Supplementary note: substitutions in a 74-residue minibinder against a MogA/MoaB family protein

The target was a MogA/MoaB family molybdenum cofactor biosynthesis protein from Bacillaceae; the sequence used may be a single domain of it.

Target sequence: MWKVVVITVSNSVFQRKKPADTAVQIISCLHDCLNLHDGLKDSTISQDCVPDEIETIRETLIQWIDRERADLIITTGGTGLSRDDVTPEATRQVIDRFIPGMAEEMRRMALQTSRRAMLTRGLAGTRGNSLIINLPGSPESALTCLHAIHDQLLHALQVLQEDREQLAKEHKEIW

Starting minibinder: STFEKALEIFKKAVEKYGIDNEYYEFFAKSQEKIEGKDPKLLDRIEELSKDVEDDELYDVPNEFLIIAYIAVKN

Computed backbone of the complex, before any changes:
């Protein structure tokens, strides 16, 4: 059973000027990618939204990981070169270990349709037993990146879950 | 009908927040797919439509659009 959150990093969505269109399409895709179509009862995909502010993004990521115990955290937006694009910097402050191969594969696939993908700064990594992935803000770019890595999501989550369970067993045995 | 109630709530959100009509039109044209594919999708809309407070009205388009994309994609 998986607890998943899709966090929109966008001033305009945060200000309620538009719906979270990219997050909506990511969630629809995740139902297929993680085989959640009939599993809605046991697994959850939540939505959240934050402005393009490092401290707010960082605190929200930590709350979802450390307090809510989310297994998968996907962000969308804030990965470009604009001054306001700060999602990777916030994510960097949260991650324990980077997974450069995921970011590389997402960029490689996006480069097949647009050379501007070499300018994206999104990261992938882990904090404790949670997987964190930065996606671009546009629906087409976000879905391209998600499709590039989708076949490895379930395995990655299972490895992290097994490690969490092993640590819990070791803690019980000491106490 | 349940779907007509959802359209009313969606339209209310469009008007209140100045949301582009393209989202409303996409949801409206998804009716046949939602009602015909999986009655759980229609049940989910009914659940989400219960007791919608004015401060929750913004979330209605997001939730209904997820259901519409699932229905149309498959």
């Amino acid at each position: 059973m998986w607890k998943v959150v899709v966090i929109t990093v966008s001033n305009s969505v945060f200000q309620r000027k538009k719906p979270a269109d990219t997050a909506v399409q990511i969630i629809s895709c995740l139902h297929d990618c993680l085989n959640l179509h009939d599993g809605l009862k046991d697994s959850t995909i939540s939505q959240d939204c934050v402005p393009d502010e490092i401290e707010t993004i960082r605190e929200t990521l930590i709350q979802w990981i450390d307090r809510e115990r989310a297994d998968l955290i996907i962000t969308t937006g804030g990965t470009g070169l604009s001054r306001d694009d700060v999602t990777p910097e916030a994510t960097r402050q949260v991650i324990d270990r980077f997974i450069p191969g995921m970011a590389e594969e997402m960029r490689r696939m996006a480069l097949q349709t647009s050379r501007r993908a070499m300018l994206t700064r999104g990261l992938a990594g882990t904090r404790g037993n949670s997987l964190i992935i930065n996606l671009p803000g546009s629906p087409e770019s976000a879905l391209t990146c998600l499709h590039a890595i989708h076949d490895q999501l379930l395995h990655a989550l299972q490895v992290l879950q097994e490690d969490r369970e092993q640590l819990a067993k070791e803690h019980k045995e000491i106490w | 009908s349940t779907f007509e109630k959802a359209l009313e709530i969606f339209k209310k959100a469009v008007e209140k927040y100045g949301i582009d009509n393209e989202y409303y039109e996409f949801f409206a044209k998804s009716q046949e797919k939602i009602e015909g594919k999986d009655p759980k999708l229609l049940d989910r809309i009914e659940e989400l439509s219960k007791d919608v407070e004015d401060d929750e009205l913004y979330d209605v388009p997001n939730e209904f659009l997820i259901i519409a994309y699932i229905a149309v994609k498959n």

The target surface considered here combined a helical stretch (Val13, then Asp21 to Cys29) with the loop before it (Arg16 to Ala20), a second loop holding Asp38 and Leu40, and the nearby residues Gln47 and Leu143. It offered a basic patch at Arg16, Lys17 and Lys18, a small nonpolar step at Pro19 and Ala20, and a greasy strip at Val24 and Ile27, with polar groups at Asp21, Gln25 and Ser28. All structures and binding outcomes in this note were computed, and none should be taken as a laboratory measurement. The starting minibinder could not be placed reliably on the target, so its own contacts were unknown. Each mutant was compared with the template, meaning the best design up to that point.

The first mutant carried two substitutions in the binder's helix 4, Y58E and N62W. Its predicted affinity for the target decreased, and the template was retained. Tyr58 changed from an aromatic to an acid, and Asn62 from a small polar residue to a large aromatic. Neither version was placed reliably, so no contact explained the result, and the two effects could not be separated.

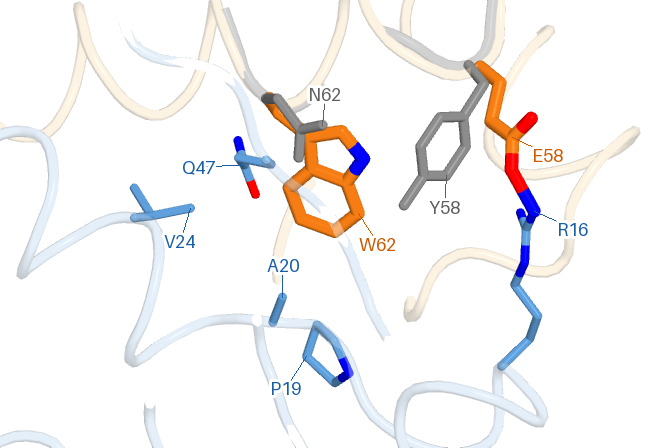
Close-up of Y58E and N62W, with the old binder (gray side chains) laid onto the new pose (orange side chains) and target residues Arg16, Pro19, Ala20, Val24 and Gln47 in blue. Throughout, dashed lines are the polar contacts of just the one model drawn; a bond that most other predictions lack is treated as absent in the text.

The next mutant carried K73I, near the end of helix 4. On the predictions, this was a loser for binding the target, and the template stayed as it was. The substitution replaced a long, positively charged side chain with a nonpolar one. Loss of the charge may have mattered, but no dependable contact was available before or after to test that.

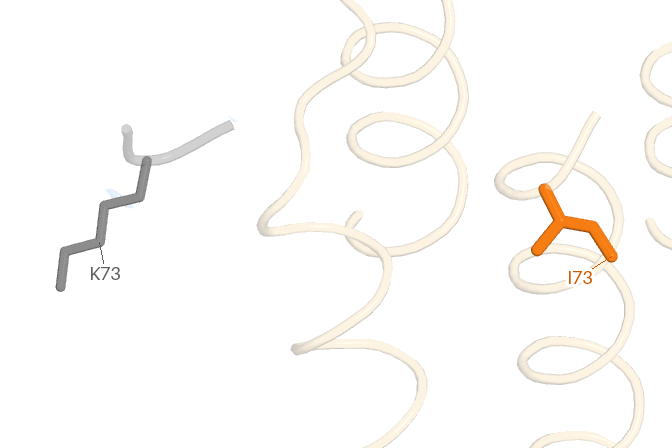
Close-up of K73I, with the old binder laid onto the new pose; no target residue is close enough to be drawn.

Y23L was then introduced into helix 2 of the binder, and the predicted affinity was compromised. The template was not changed. Leucine kept the nonpolar character of Tyr23 but removed its aromatic ring and hydroxyl. The loss of one or both may have been unfavorable, although the uncertain placement left the cause open.

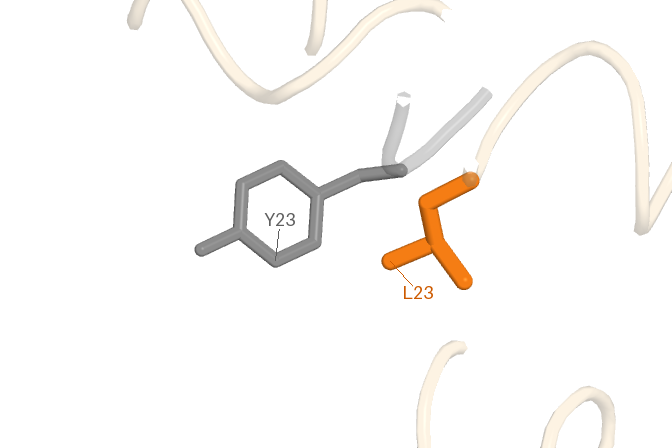
Close-up of Y23L, with the old binder laid onto the new pose; no target residue is close enough to be drawn.

Another mutant carried Y17D, in helix 1. It was predicted to bind worse than the template, which was kept. A large aromatic side chain had given way to a short, negatively charged one. Tyr17 had no established partner on the target at this stage, and Asp17 gained none, so the contacts did not account for the decline.

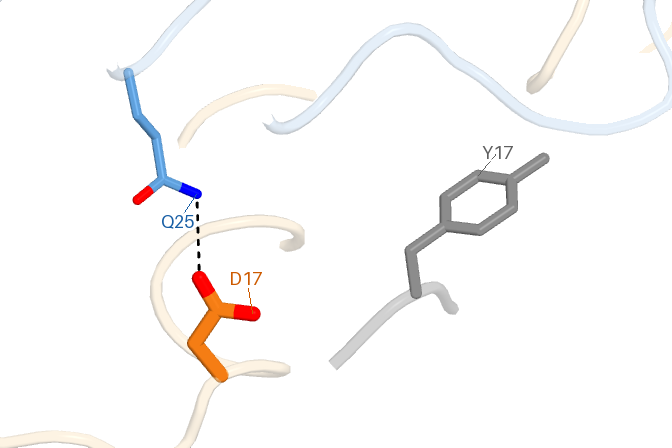
Close-up of Y17D, with the old binder laid onto the new pose and target residue Gln25 drawn.

Y58I and I66E were combined in a further helix 4 mutant. Its modelled affinity decreased, and the template was carried on unchanged. Position 58 lost its ring and hydroxyl, while position 66 exchanged a nonpolar side chain for a charged one. Burying that charge would be costly, which is one possible reason for the result. Without a reliable pose, neither substitution could be singled out.

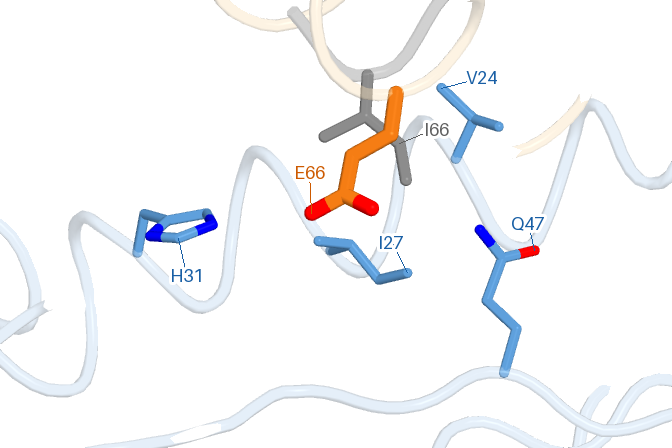
Close-up of I66E, with target residues Val24, Ile27, His31 and Gln47 drawn.

I19Q was placed in the loop between helices 1 and 2. This too was a predicted loser for binding the target, and the template remained in use. The substitution exchanged a branched nonpolar side chain for a polar amide. Reduced nonpolar character may have contributed, but no trustworthy contact was seen for either residue.

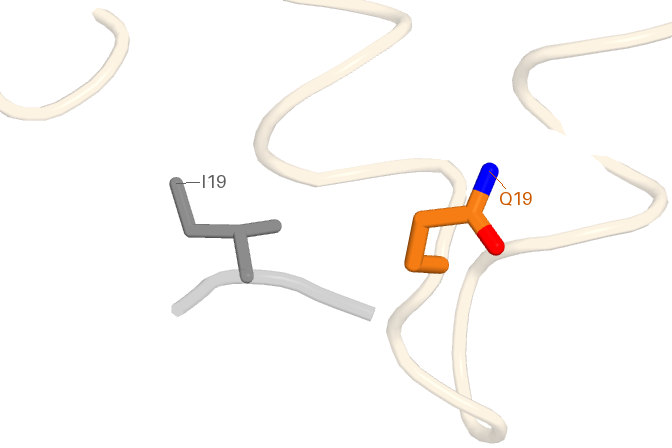
Close-up of I19Q, with the old binder laid onto the new pose; no target residue is close enough to be drawn.

D54E and K73R were introduced together into helix 4, and the predicted affinity was improved. This mutant became the template. Arg73 was now placed with its side chain hydrogen-bonded to the backbone of the target's Ser28 and in a salt bridge with the target's Asp32. Glu54 made no lasting contact. Arginine's ability to pair charge and hydrogen-bond at once plausibly helped, but D54E was never tested alone, so the gain belonged to the pair.

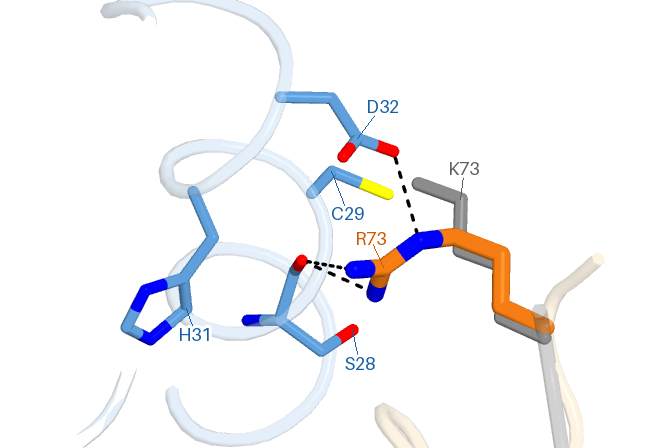
Close-up of K73R, with target residues Ser28, Cys29, His31 and Asp32 drawn.

I66L, also in helix 4, was added to that template. The mutant was predicted to bind better and was carried forward. Ile66 had rested against the target's Val24 and Ile27; Leu66 kept both and reached Ser28 as well. Tyr69 gained packing against Asp21, while Glu63 lost a hydrogen bond to Gln47 and Ile70 lost its contact with His31. The likely benefit was a nonpolar side chain of the same size but different shape that fitted this strip more fully.

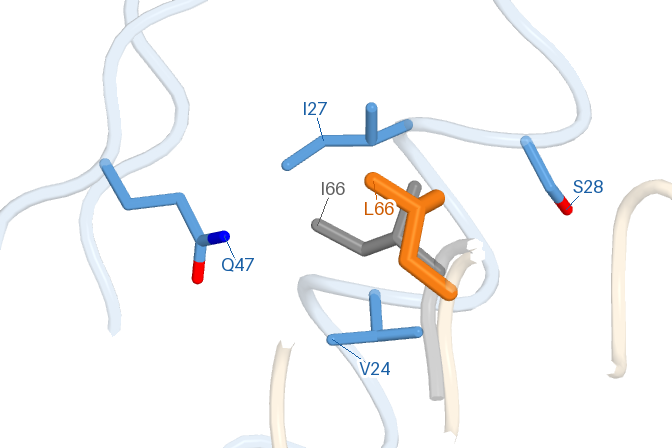
Close-up of I66L, with target residues Val24, Ile27, Ser28 and Gln47 drawn.

The following mutant carried N62R and Y69R. Its predicted affinity decreased by a large margin, and the template was retained. In the template, Asn62 lay against Pro19 and its side chain hydrogen-bonded to the backbone of Ala20. Tyr69 hydrogen-bonded to Asp21 and Gln25 and packed on both, and on Val24. With two arginines in their place, the binder was no longer placed reliably. Loss of the Tyr69 ring from a partly nonpolar site may have contributed, but the separate costs were not resolved.

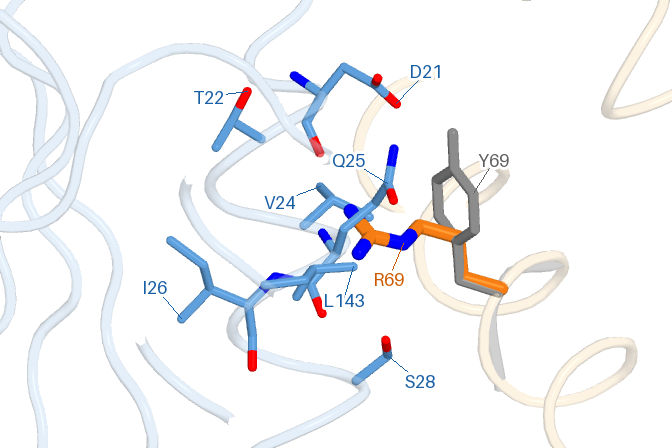
Close-up of Y69R, with the variant laid onto the earlier design's pose and target residues Asp21, Thr22, Val24, Gln25, Ile26, Ser28 and Leu143 drawn.

D38T, in a binder loop, and L65V, in helix 4, were tested together. The pair was a clear predicted loser for binding the target, far below the template, which was kept. The binder's Asp38 had made no lasting contact, whereas Leu65 had packed on the target's Pro19. Valine is shorter and may have left that contact underfilled. The reliable pose was lost, however, and the pairing prevented a firm assignment.

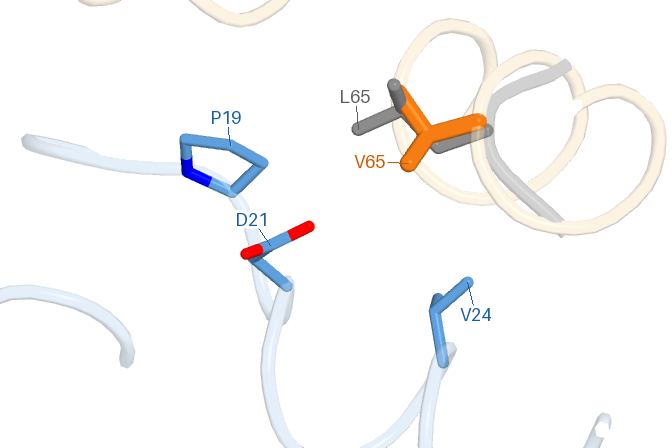
Close-up of L65V, with the variant laid onto the earlier design's pose and target residues Pro19, Asp21 and Val24 drawn.

P61M was introduced into helix 4, and the predicted affinity was greatly improved. The mutant became the template. Pro61 had made no lasting contact, whereas Met61 packed on the target's Pro19. Asn62 moved its packing from Pro19 to Ala20, and the binder's Lys40 formed a salt bridge with the target's Asp38. The simplest inference is that a longer, flexible nonpolar side chain supplied contact that proline had not.

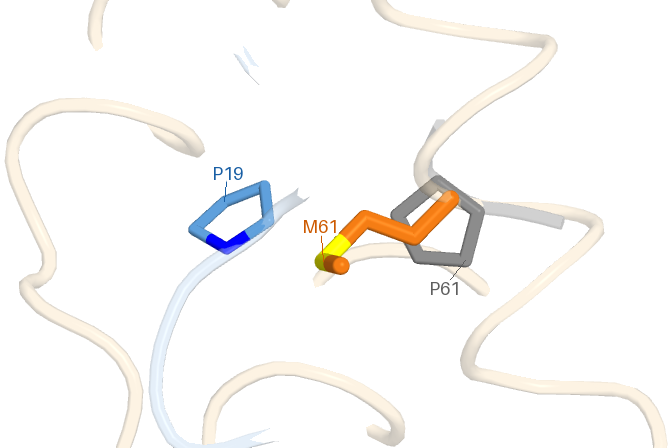
Close-up of P61M, with target residue Pro19 drawn.

L65F was next placed in helix 4. Versus the template, it was predicted to bind far worse, and it was not carried forward. Leu65 had packed on Pro19; Phe65 turned to Asp21 and Val24 instead. Tyr69 lost its hydrogen bond to Asp21 and Leu66 its contact with Ser28, although Tyr23 gained a hydrogen bond to Asp21 and Ile19 packed on Lys18. The bulkier ring probably disturbed its neighbors, at a cost the new contacts did not repay.

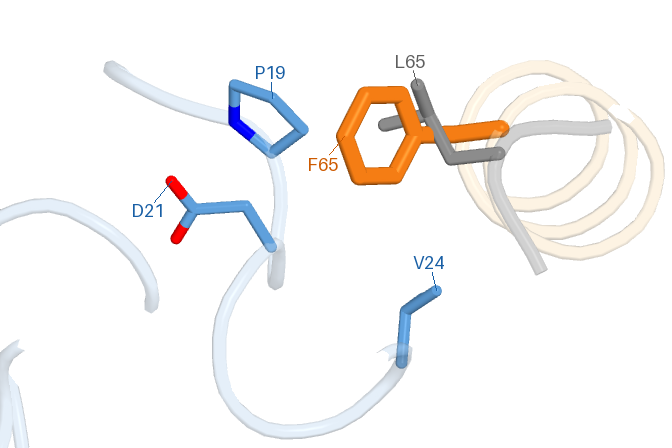
Close-up of L65F, with target residues Pro19, Asp21 and Val24 drawn.

Y17Q returned to helix 1. The mutant's predicted affinity was maintained, at about the level of the template, which stayed in place. Tyr17 had packed on and hydrogen-bonded to the target's Arg16. Gln17 kept the packing but not the hydrogen bond, and Ile19 gained contact with Lys18. An uncharged polar side chain was apparently an adequate substitute here.

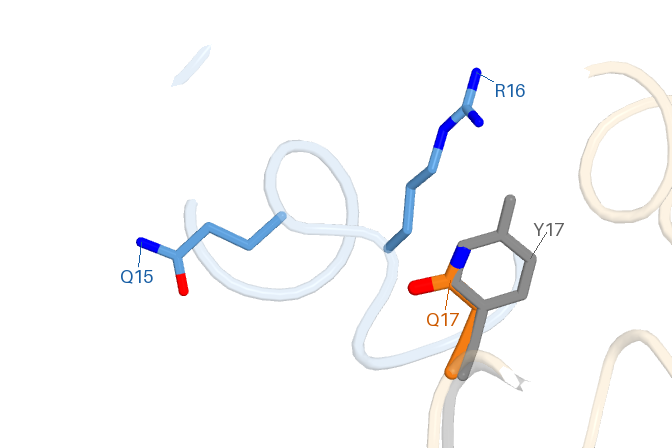
Close-up of Y17Q, with target residues Gln15 and Arg16 drawn.

R44N was made in helix 3. It was predicted to be neutral for binding the target, and the template was unchanged. Arg44 had only grazed the target's Leu40, while the shorter Asn44 packed on it. The salt bridge between the binder's Lys40 and the target's Asp38 disappeared. The small gain and the loss may have offset each other.

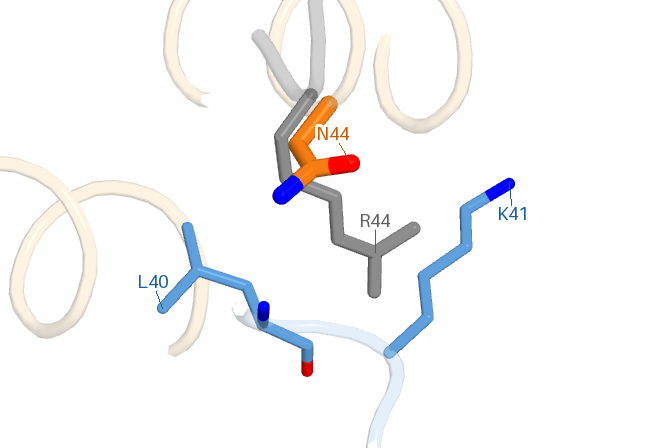
Close-up of R44N, with target residues Leu40 and Lys41 drawn.

I70M was introduced into helix 4, and the predicted affinity was conserved, so the template stood. Ile70 had packed on Ser28 and Leu40; Met70 kept Ser28 but exchanged Leu40 for His31. The Lys40 to Asp38 salt bridge was again absent. Both side chains are nonpolar and of similar bulk, which probably explains the small effect.

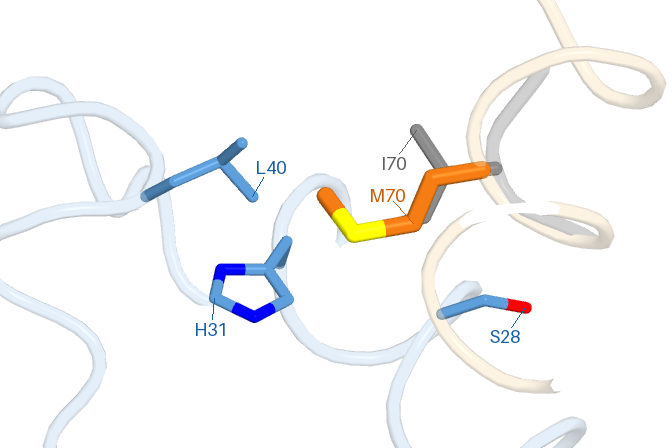
Close-up of I70M, with target residues Ser28, His31 and Leu40 drawn.

The overall best design was therefore the P61M mutant, which combined D54E, K73R, I66L and P61M. It was predicted to bind far better than the starting minibinder, with a confidently modelled interface.

Best minibinder: STFEKALEIFKKAVEKYGIDNEYYEFFAKSQEKIEGKDPKLLDRIEELSKDVEEDELYDVMNEFLLIAYIAVRN

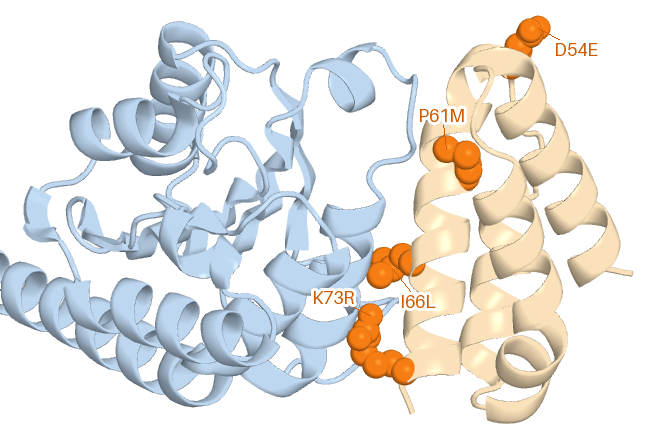
The whole final complex, with the target in pale blue, the binder in pale orange and the side chains that differ from the start as orange spheres.

Taken together, the predictions favored a binder that lays one face of helix 4 along the target, with positions 58, 61, 62, 65, 66, 69, 70 and 73 carrying most of the interface. Around Pro19, they favored methionine at 61 and leucine at 65; phenylalanine at 65 was far worse, as was valine, though valine was tested only alongside D38T. Position 66 suited an aliphatic side chain, leucine ahead of isoleucine, and glutamate there fared poorly in a paired test. Position 70 accepted isoleucine or methionine.

The polar positions called for more specific groups. Tyr69 served Asp21, Val24 and Gln25 through both its ring and its hydrogen bonds, and Asn62 suited the backbone of Ala20; replacing both with arginine is best avoided. Tyr58 packed on Arg16, Lys18 and Pro19 and hydrogen-bonded to the backbone of Lys18, and both paired mutants that removed it were worse. Position 73 favored arginine, which in the best design hydrogen-bonded to Ser28 and packed on Cys29, although its advantage was seen only together with D54E.

The other helices played supporting parts. Tyr23 and Ile19 touched Pro19, and their replacements by leucine and glutamine were predicted to be worse, though before a reliable pose existed. Position 17 tolerated glutamine but not aspartate, and position 44 tolerated asparagine. The Lys40 to Asp38 salt bridge seemed dispensable, since two mutants lost it without a predicted penalty. The changes to avoid are those that put charge into the nonpolar strip or alter the size of the side chain at position 65.